Researcher: A lysine on the target, a nucleotidyltransferase family protein from Candidatus Saccharibacteria, meets all three CDR loops of this nanobody.

The target is: MENREVLEVLKDFGRVYIVGSFAVYKALCIDSVQNNDIDIVVETNIAVSKIRKRLEDLGGTFVENNNHKGFRINYHGQLFDIWRIKDTDAIFEQGFERKYRNITDLISSFGFNLYQVCICVEDGMILATPEFHKYSRTQQLELINHNLSNPEYMIDKALKINKNVVAKK

The starting nanobody is: QVQLQESGGGLVQAGGSLRLSCAASAAISGFLSMGWYRQAPGKERAAAAAAYRSGSTYAADSVKGRFTISRDNAKNTVYLQMNSLKPEDTAVYYCAADSLYDPNLIYWGQGTQVTVSS

A model of the two together, with the target as the first chain:
Amino acid sequence: MENREVLEVLKDFGRVYIVGSFAVYKALCIDSVQNNDIDIVVETNIAVSKIRKRLEDLGGTFVENNNHKGFRINYHGQLFDIWRIKDTDAIFEQGFERKYRNITDLISSFGFNLYQVCICVEDGMILATPEFHKYSRTQQLELINHNLSNPEYMIDKALKINKNVVAKK
Amino acid sequence: QVQLQESGGGLVQAGGSLRLSCAASAAISGFLSMGWYRQAPGKERAAAAAAYRSGSTYAADSVKGRFTISRDNAKNTVYLQMNSLKPEDTAVYYCAADSLYDPNLIYWGQGTQVTVSS
Repeated sequence: MENREVLEVLKDFGRVYIVGSFAVYKALCIDSVQNNDIDIVVETNIAVSKIRKRLEDLGGTFVENNNHKGFRINYHGQLFDIWRIKDTDAIFEQGFERKYRNITDLISSFGFNLYQVCICVEDGMILATPEFHKYSRTQQLELINHNLSNPEYMIDKALKINKNVVAKK
Repeated sequence: QVQLQESGGGLVQAGGSLRLSCAASAAISGFLSMGWYRQAPGKERAAAAAAYRSGSTYAADSVKGRFTISRDNAKNTVYLQMNSLKPEDTAVYYCAADSLYDPNLIYWGQGTQVTVSS
């Protein structure tokens, strides 16, 4: 299983979490569509370049740098988008402390309630905010943090995922 | 590699109960979740209930309070207790084991028919 090889290697660097649409679909029991990118965050102080080199040594092919000072890599046809938790820019301004250090801060920083969930790779635990739980119960897409870096793209993506969730309700 | 075998389906009158069982050919502790999806005629297959490895459960709104999922790790078996059944619950019920490691890898059973008569 190719994804297992990547995830097991990443554990050498720290705690590993899956975020994004993969985490959303798994948490809501939506049988996912093909070709999902897998978004992975690592709780580590180890340099991104060392993480990348280790995956390239495993057989991954670098694709591009991502917007979180991490990278996108292809491993046996699966795209992985990988970055460190501490490199995630704070989306929260006004009334919040900047919080870069742990997974709870990270998922709370996501714009839409729909995305405020992750899976811990070590134990399979699903961690989510109260806002995600409200989304799970109501299917009402709400923008929690308004400072989106690419609003049109992020809104369109969230609406597509919401459509898939509602169709499977 | 993993085989899932459903049992316990059948015909039942509205208001009745059924208990579905799903036996796995391998240890169930390695999956993110195990549970039940259902597909009614003319509809997409959708999750009815699931038990996560962490102990959390999922249930669709249409079955909350009526369906209870449980697991027996020693027997590698997941159970769905279905109470207060309605004609709308008529569907093929599929056991599913959902992978932690692969977004596209879900193991499916062959399905068991549940028919609820009015």

Modeller: That is Lys26, numbering sequentially along each chain rather than by an antibody scheme. All structures and outcomes here are computed predictions, and real binding may differ.

Researcher: In the binder's CDR2, Tyr52 hydrogen-bonds to the backbone of target Lys26 and Ala27 and rests on Ile126, while Ser54 touches Met125. Is p.Tyr52Phe/p.Ser54Asp predicted to bind more strongly or more weakly?

Modeller: More weakly, with no reliable pose. Phenylalanine lacks the hydrogen-bonding hydroxyl, but either mutation could be responsible.

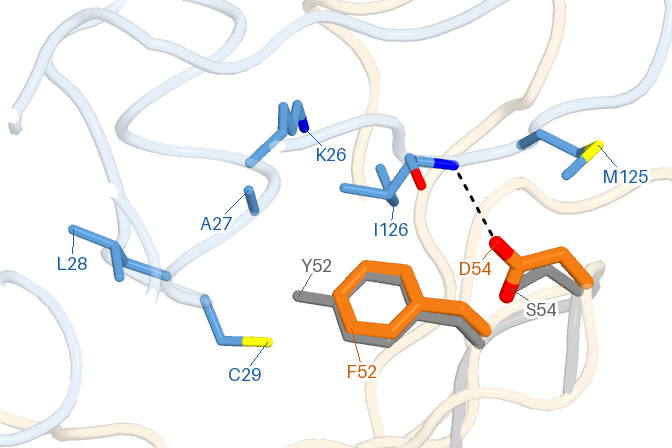
p.Tyr52Phe/p.Ser54Asp near target Lys26, Ala27, Met125 and Ile126, with old side chains gray, new ones orange and target residues blue. Throughout, dashed lines are the polar contacts of just the one model drawn; only those that persist from model to model count as bonds in the text.

Researcher: Asp102 in CDR3 grazes target Met1, Asn3, Phe22 and Lys26. What's the likely effect of p.Asp102Arg?

Modeller: Likely no real change. The nanobody docks differently, with a backbone hydrogen bond to target Lys50, so this says little about the original site. The template, our best design so far, stays.

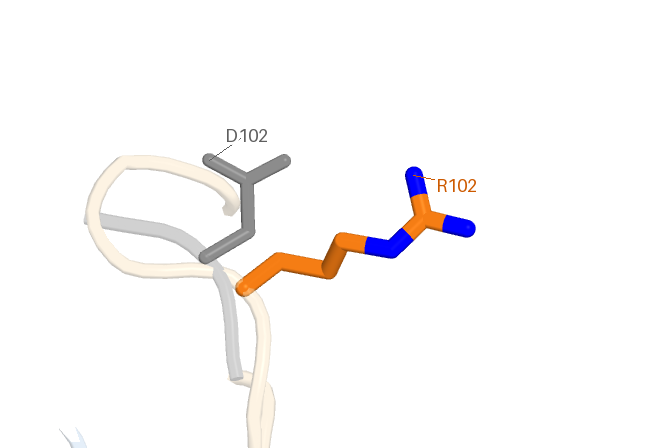
p.Asp102Arg, with the old binder overlaid on the new pose and no target residue close enough to draw.

Researcher: p.Tyr52Asn/p.Tyr101Lys replaces Tyr52 again, plus Tyr101, which lies against target Arg4 and Leu7 and makes a backbone hydrogen bond to Asn3. Pick the word for its predicted binding: stronger or weaker?

Modeller: Much weaker, without a credible pose. Both rings are gone, and lysine may be repelled by target Arg4.

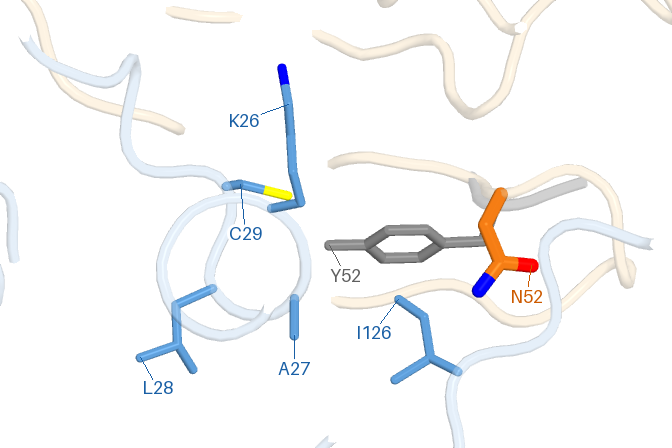
p.Tyr52Asn overlaid on the template's pose, near target Lys26, Ala27, Cys29 and Ile126.

Researcher: p.Tyr101Gln/p.Pro103His changes that same Tyr101 and the proline resting on target Phe22 and Ile38. Is it modelled as stronger or weaker than the template?

Modeller: Far weaker, and the docking is uncertain. Polar replacements may suit these nonpolar contacts poorly, and losing proline could loosen the loop.

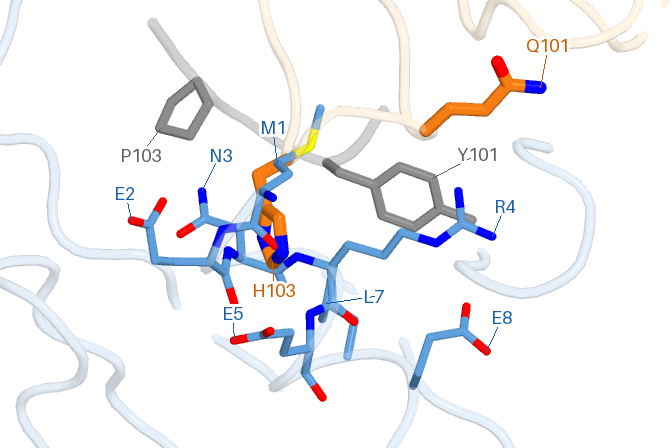
p.Tyr101Gln/p.Pro103His overlaid on the template's pose, near target Asn3, Arg4 and Leu7.

Researcher: Binder Arg53 hydrogen-bonds to the backbone of target Asp123. What would you expect from p.Arg53Val?

Modeller: A large predicted gain, making this the template. Valine only brushes target Asp123 and Gly124, so contacts don't explain it. Perhaps a compact side chain suits the CDR2 turn better than a long, flexible one.

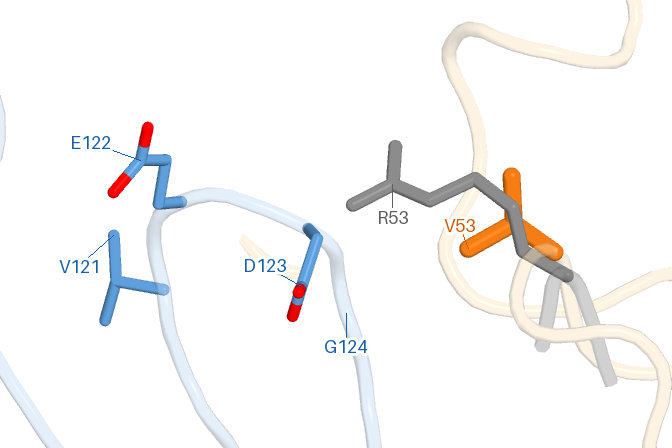
p.Arg53Val beside target Glu122, Asp123 and Gly124.

Researcher: p.Val53Ile/p.Asp98Thr changes that lightly touching valine and the aspartate salt-bridged to target Lys26. Which word fits the prediction, stronger or weaker?

Modeller: Weaker by a wide margin, with no dependable pose. Threonine cannot pair with lysine's charge, a plausible cause, though isoleucine may contribute.

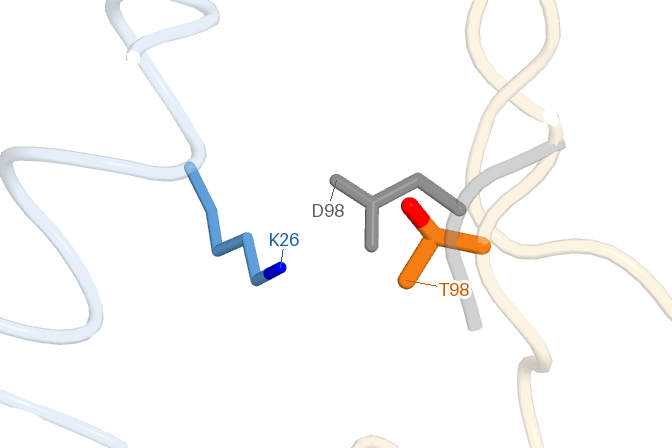
p.Asp98Thr overlaid on the template's pose, beside target Lys26.

Researcher: Leu32 in CDR1 sits against target Lys26, Ile119 and Gly124. Tyr52 has its hydrogen bonds and touches target Cys29 and Ile126. Is p.Leu32Phe/p.Tyr52Phe a stronger or weaker predicted binder?

Modeller: Stronger, and it becomes the template. Phe32 also reaches target Ile126, while Phe52 gives up the hydrogen bonds but keeps its packing. The pair probably covers this nonpolar patch more fully.

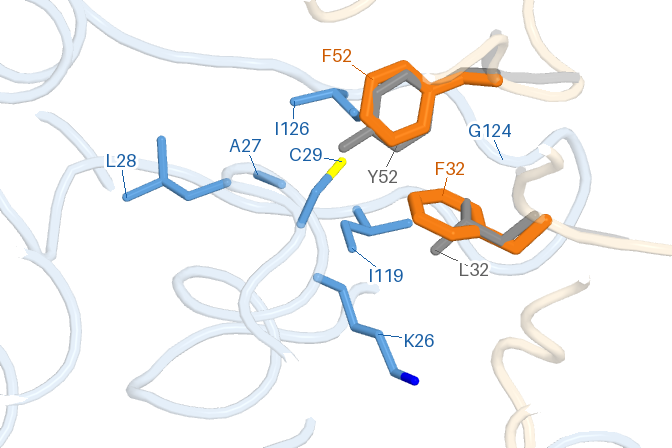
p.Leu32Phe/p.Tyr52Phe among target Lys26, Cys29, Ile119, Gly124 and Ile126.

Researcher: Phe52 lies on target Cys29 and Ile126, and Val53 skims Asp123 and Gly124. What's the likely effect of reverting them with p.Phe52Tyr/p.Val53Arg?

Modeller: Likely a large loss. Tyr52 bonds to the backbone of target Ala27, and Arg53 to that of Glu122 and Asp123, but framework Ala46 and Trp108 lose their contacts. Those hydrogen bonds may come at the expense of the overall fit.

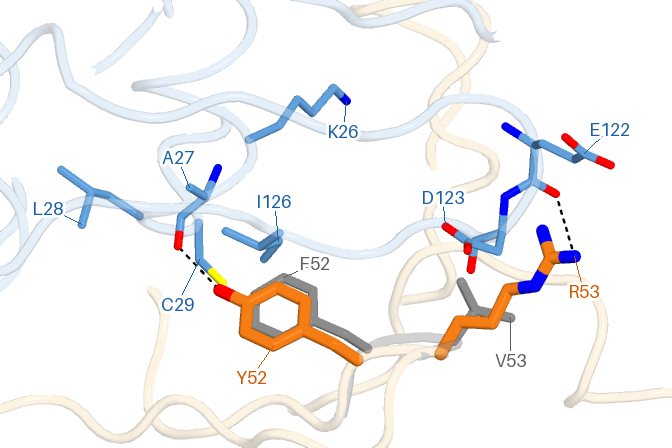
p.Phe52Tyr/p.Val53Arg near target Ala27, Glu122, Asp123 and Ile126.

Researcher: Asp98 pairs with target Lys26, which Ser99 just grazes. Stronger or weaker, as modelled, for p.Asp98Gln/p.Ser99Asp?

Modeller: Much weaker, with no trustworthy pose. An acid one position along apparently cannot stand in for Asp98.

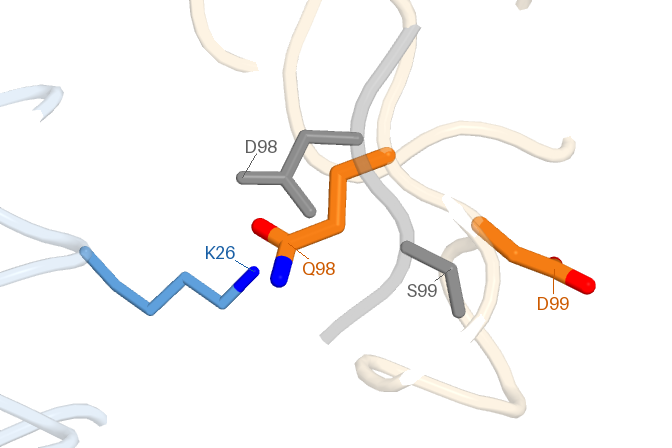
p.Asp98Gln/p.Ser99Asp overlaid on the template's pose, beside target Lys26.

Researcher: Tyr58 leans on target Cys29, and Asp102 lightly touches Asn3 and Lys26. Is p.Tyr58Leu/p.Asp102Ser predicted stronger or weaker than the template?

Modeller: Far weaker. Leu58 meets target Leu28 instead, and Ser102 remains peripheral. Framework Tyr37 loses target Asp31, and Arg45 its backbone bond to Lys168, suggesting the nanobody sits less snugly.

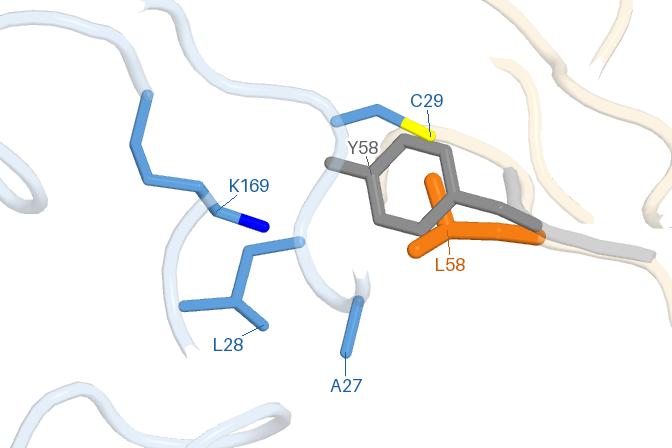
p.Tyr58Leu near target Leu28 and Cys29.

Researcher: Binder Gly30 has no steady contact, and Phe52 rests on target Cys29 and Ile126. What should p.Gly30Asp/p.Phe52Tyr do?

Modeller: Likely weaken binding. Asp30 brushes target Arg4, Tyr52 bonds to target Ala27's backbone, and CDR3 gains hydrogen bonds too, so contacts don't account for the loss.

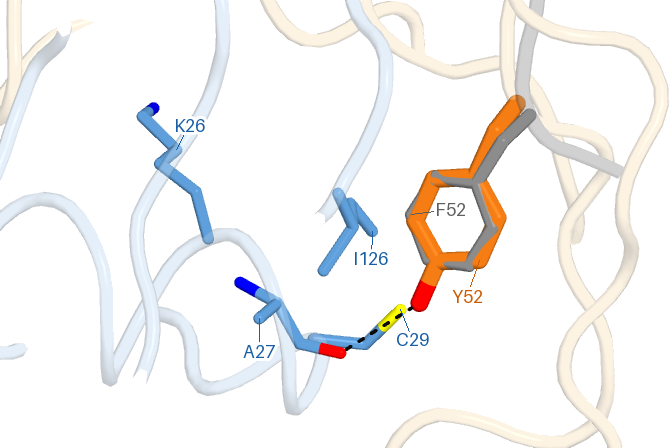
p.Phe52Tyr near target Ala27, Cys29 and Ile126.

Researcher: Ser54 touches target Met125, and Asn104 skims Val33 and Gln34. Pick the expected outcome for p.Ser54Val/p.Asn104Thr: stronger or weaker?

Modeller: Much weaker. Val54 only grazes target Met125 and its neighbours, while Thr104 turns to target Asn3 and Phe22. Binder Arg45 and Ala46 lose contacts with target Lys168, so CDR3's rearrangement may cost framework support.

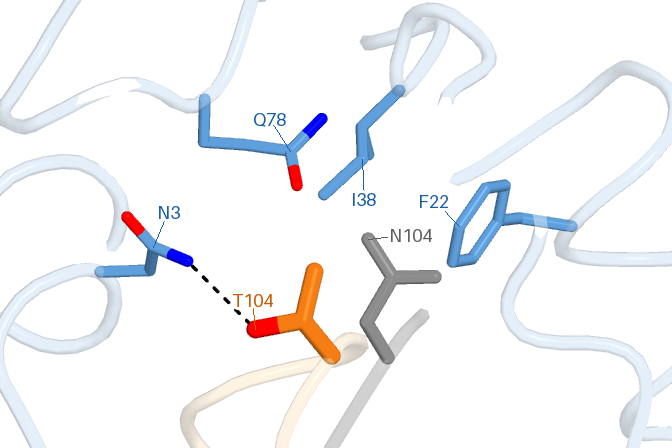
p.Asn104Thr near target Asn3, Phe22 and Ile38, with the old binder overlaid on the new pose.

Researcher: p.Asn104Gly/p.Ile106Asp changes the same Asn104 and the isoleucine against target Asp31. Stronger or weaker in the prediction?

Modeller: Stronger, so it is the new template. Gly104's backbone bonds to target Lys26 and Ser32. Asp106 makes no steady contact, but binder Leu105 takes over at Asp31, and Asp102 bonds to target Asn3 and, through its backbone, Lys26. Glycine's flexibility may let the loop close around the lysine, though neither mutation is tested alone.

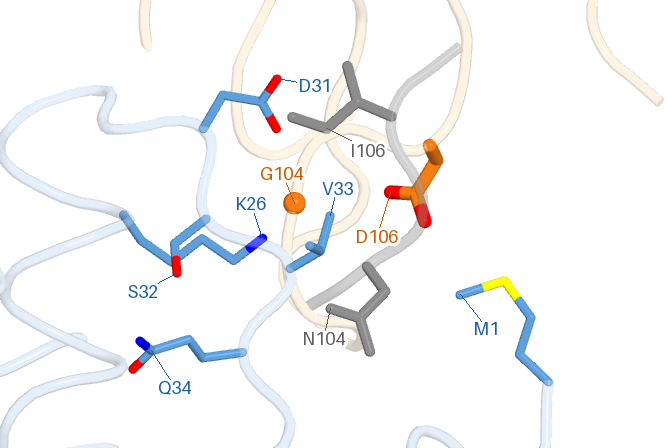
p.Asn104Gly/p.Ile106Asp near target Lys26, Asp31 and Ser32.

Researcher: Gly30 still lacks a steady partner, and Ser54 touches target Met125. What's the likely effect of p.Gly30Asp/p.Ser54Asp?

Modeller: Likely a gain, and both carry forward. Asp54 keeps target Met125 and adds a hydrogen bond to Ile126's backbone, the likelier benefit since Asp30 has no lasting contact. Each appears earlier in a losing pair, so context seems to matter.

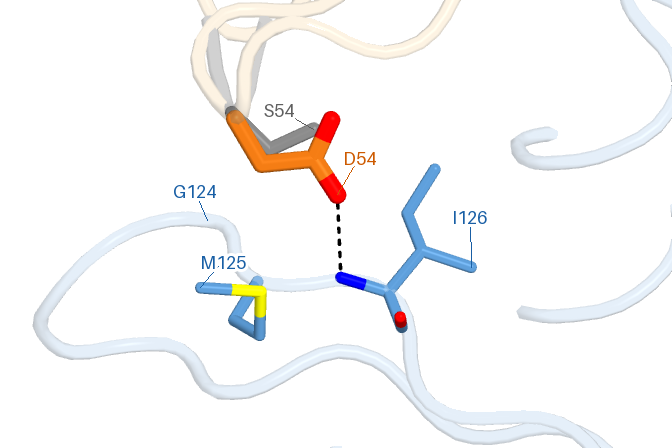
p.Ser54Asp beside target Gly124, Met125 and Ile126.

Researcher: Phe32 nestles among target Lys26, Ile119, Gly124 and Ile126, while Tyr58 covers Leu28 and Cys29. For p.Phe32Tyr/p.Tyr58Arg, is predicted binding stronger or weaker?

Modeller: Far weaker, with no convincing pose. A hydroxyl and a charge may be unwelcome against these largely nonpolar surfaces.

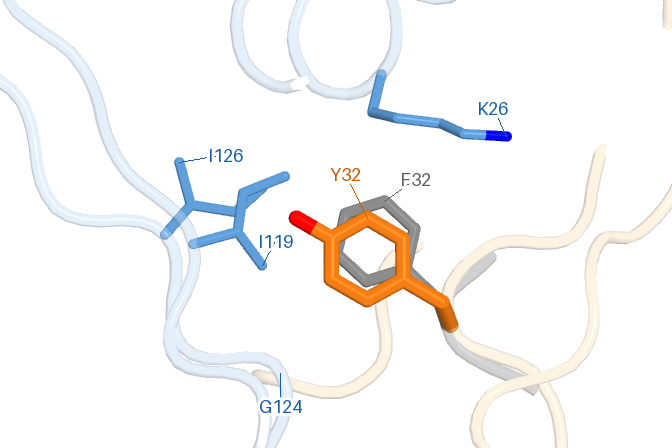
p.Phe32Tyr overlaid on the template's pose, among target Lys26, Ile119, Gly124 and Ile126.

Researcher: Asp102 now bonds to target Asn3 and Lys26, while Asp106 has no steady partner. Is p.Asp102Arg/p.Asp106Ala expected to be stronger or weaker?

Modeller: Much weaker, and no pose is reliable. Arginine here is roughly neutral earlier, in a different pose. Now it may disrupt an established network near positive target residues, though Ala106 could also matter.

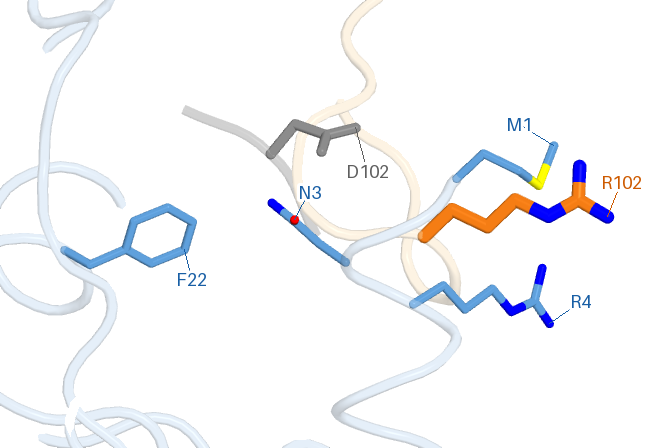
p.Asp102Arg overlaid on the template's pose, near target Asn3, Arg4 and Phe22.

Researcher: Which design comes out best?

Modeller: The one carrying p.Gly30Asp/p.Leu32Phe/p.Tyr52Phe/p.Arg53Val/p.Ser54Asp/p.Asn104Gly/p.Ile106Asp. It is predicted to bind far better than the start, with a confidently modelled interface.

Its sequence is: QVQLQESGGGLVQAGGSLRLSCAASAAISDFFSMGWYRQAPGKERAAAAAAFVDGSTYAADSVKGRFTISRDNAKNTVYLQMNSLKPEDTAVYYCAADSLYDPGLDYWGQGTQVTVSS

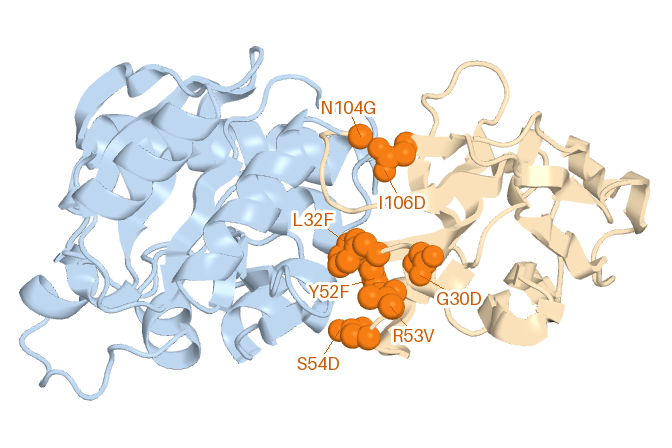
The final complex, with the target pale blue, the binder pale orange and side chains differing from the start as orange spheres.

Researcher: So what does this target want from a binder?

Modeller: The predictions favor surrounding target Lys26 with an acid at binder position 98 and backbone hydrogen bonds from Asp102 and Gly104. They favor phenylalanines at binder positions 32 and 52 around target Ile126, compact valine at 53, and aspartate at 54 reaching the target's backbone.

Binder Tyr58, Leu100, Tyr101 and Pro103 supply further packing, while framework Glu44 and Arg45 pair with target Lys168 and Asp31, respectively. The predictions discourage neutralizing Asp98, restoring Arg53, putting polar groups on the nonpolar patches, or adding hydrogen bonds at the cost of framework contacts. Only p.Arg53Val shows a gain on its own, so the other preferences are more tentative.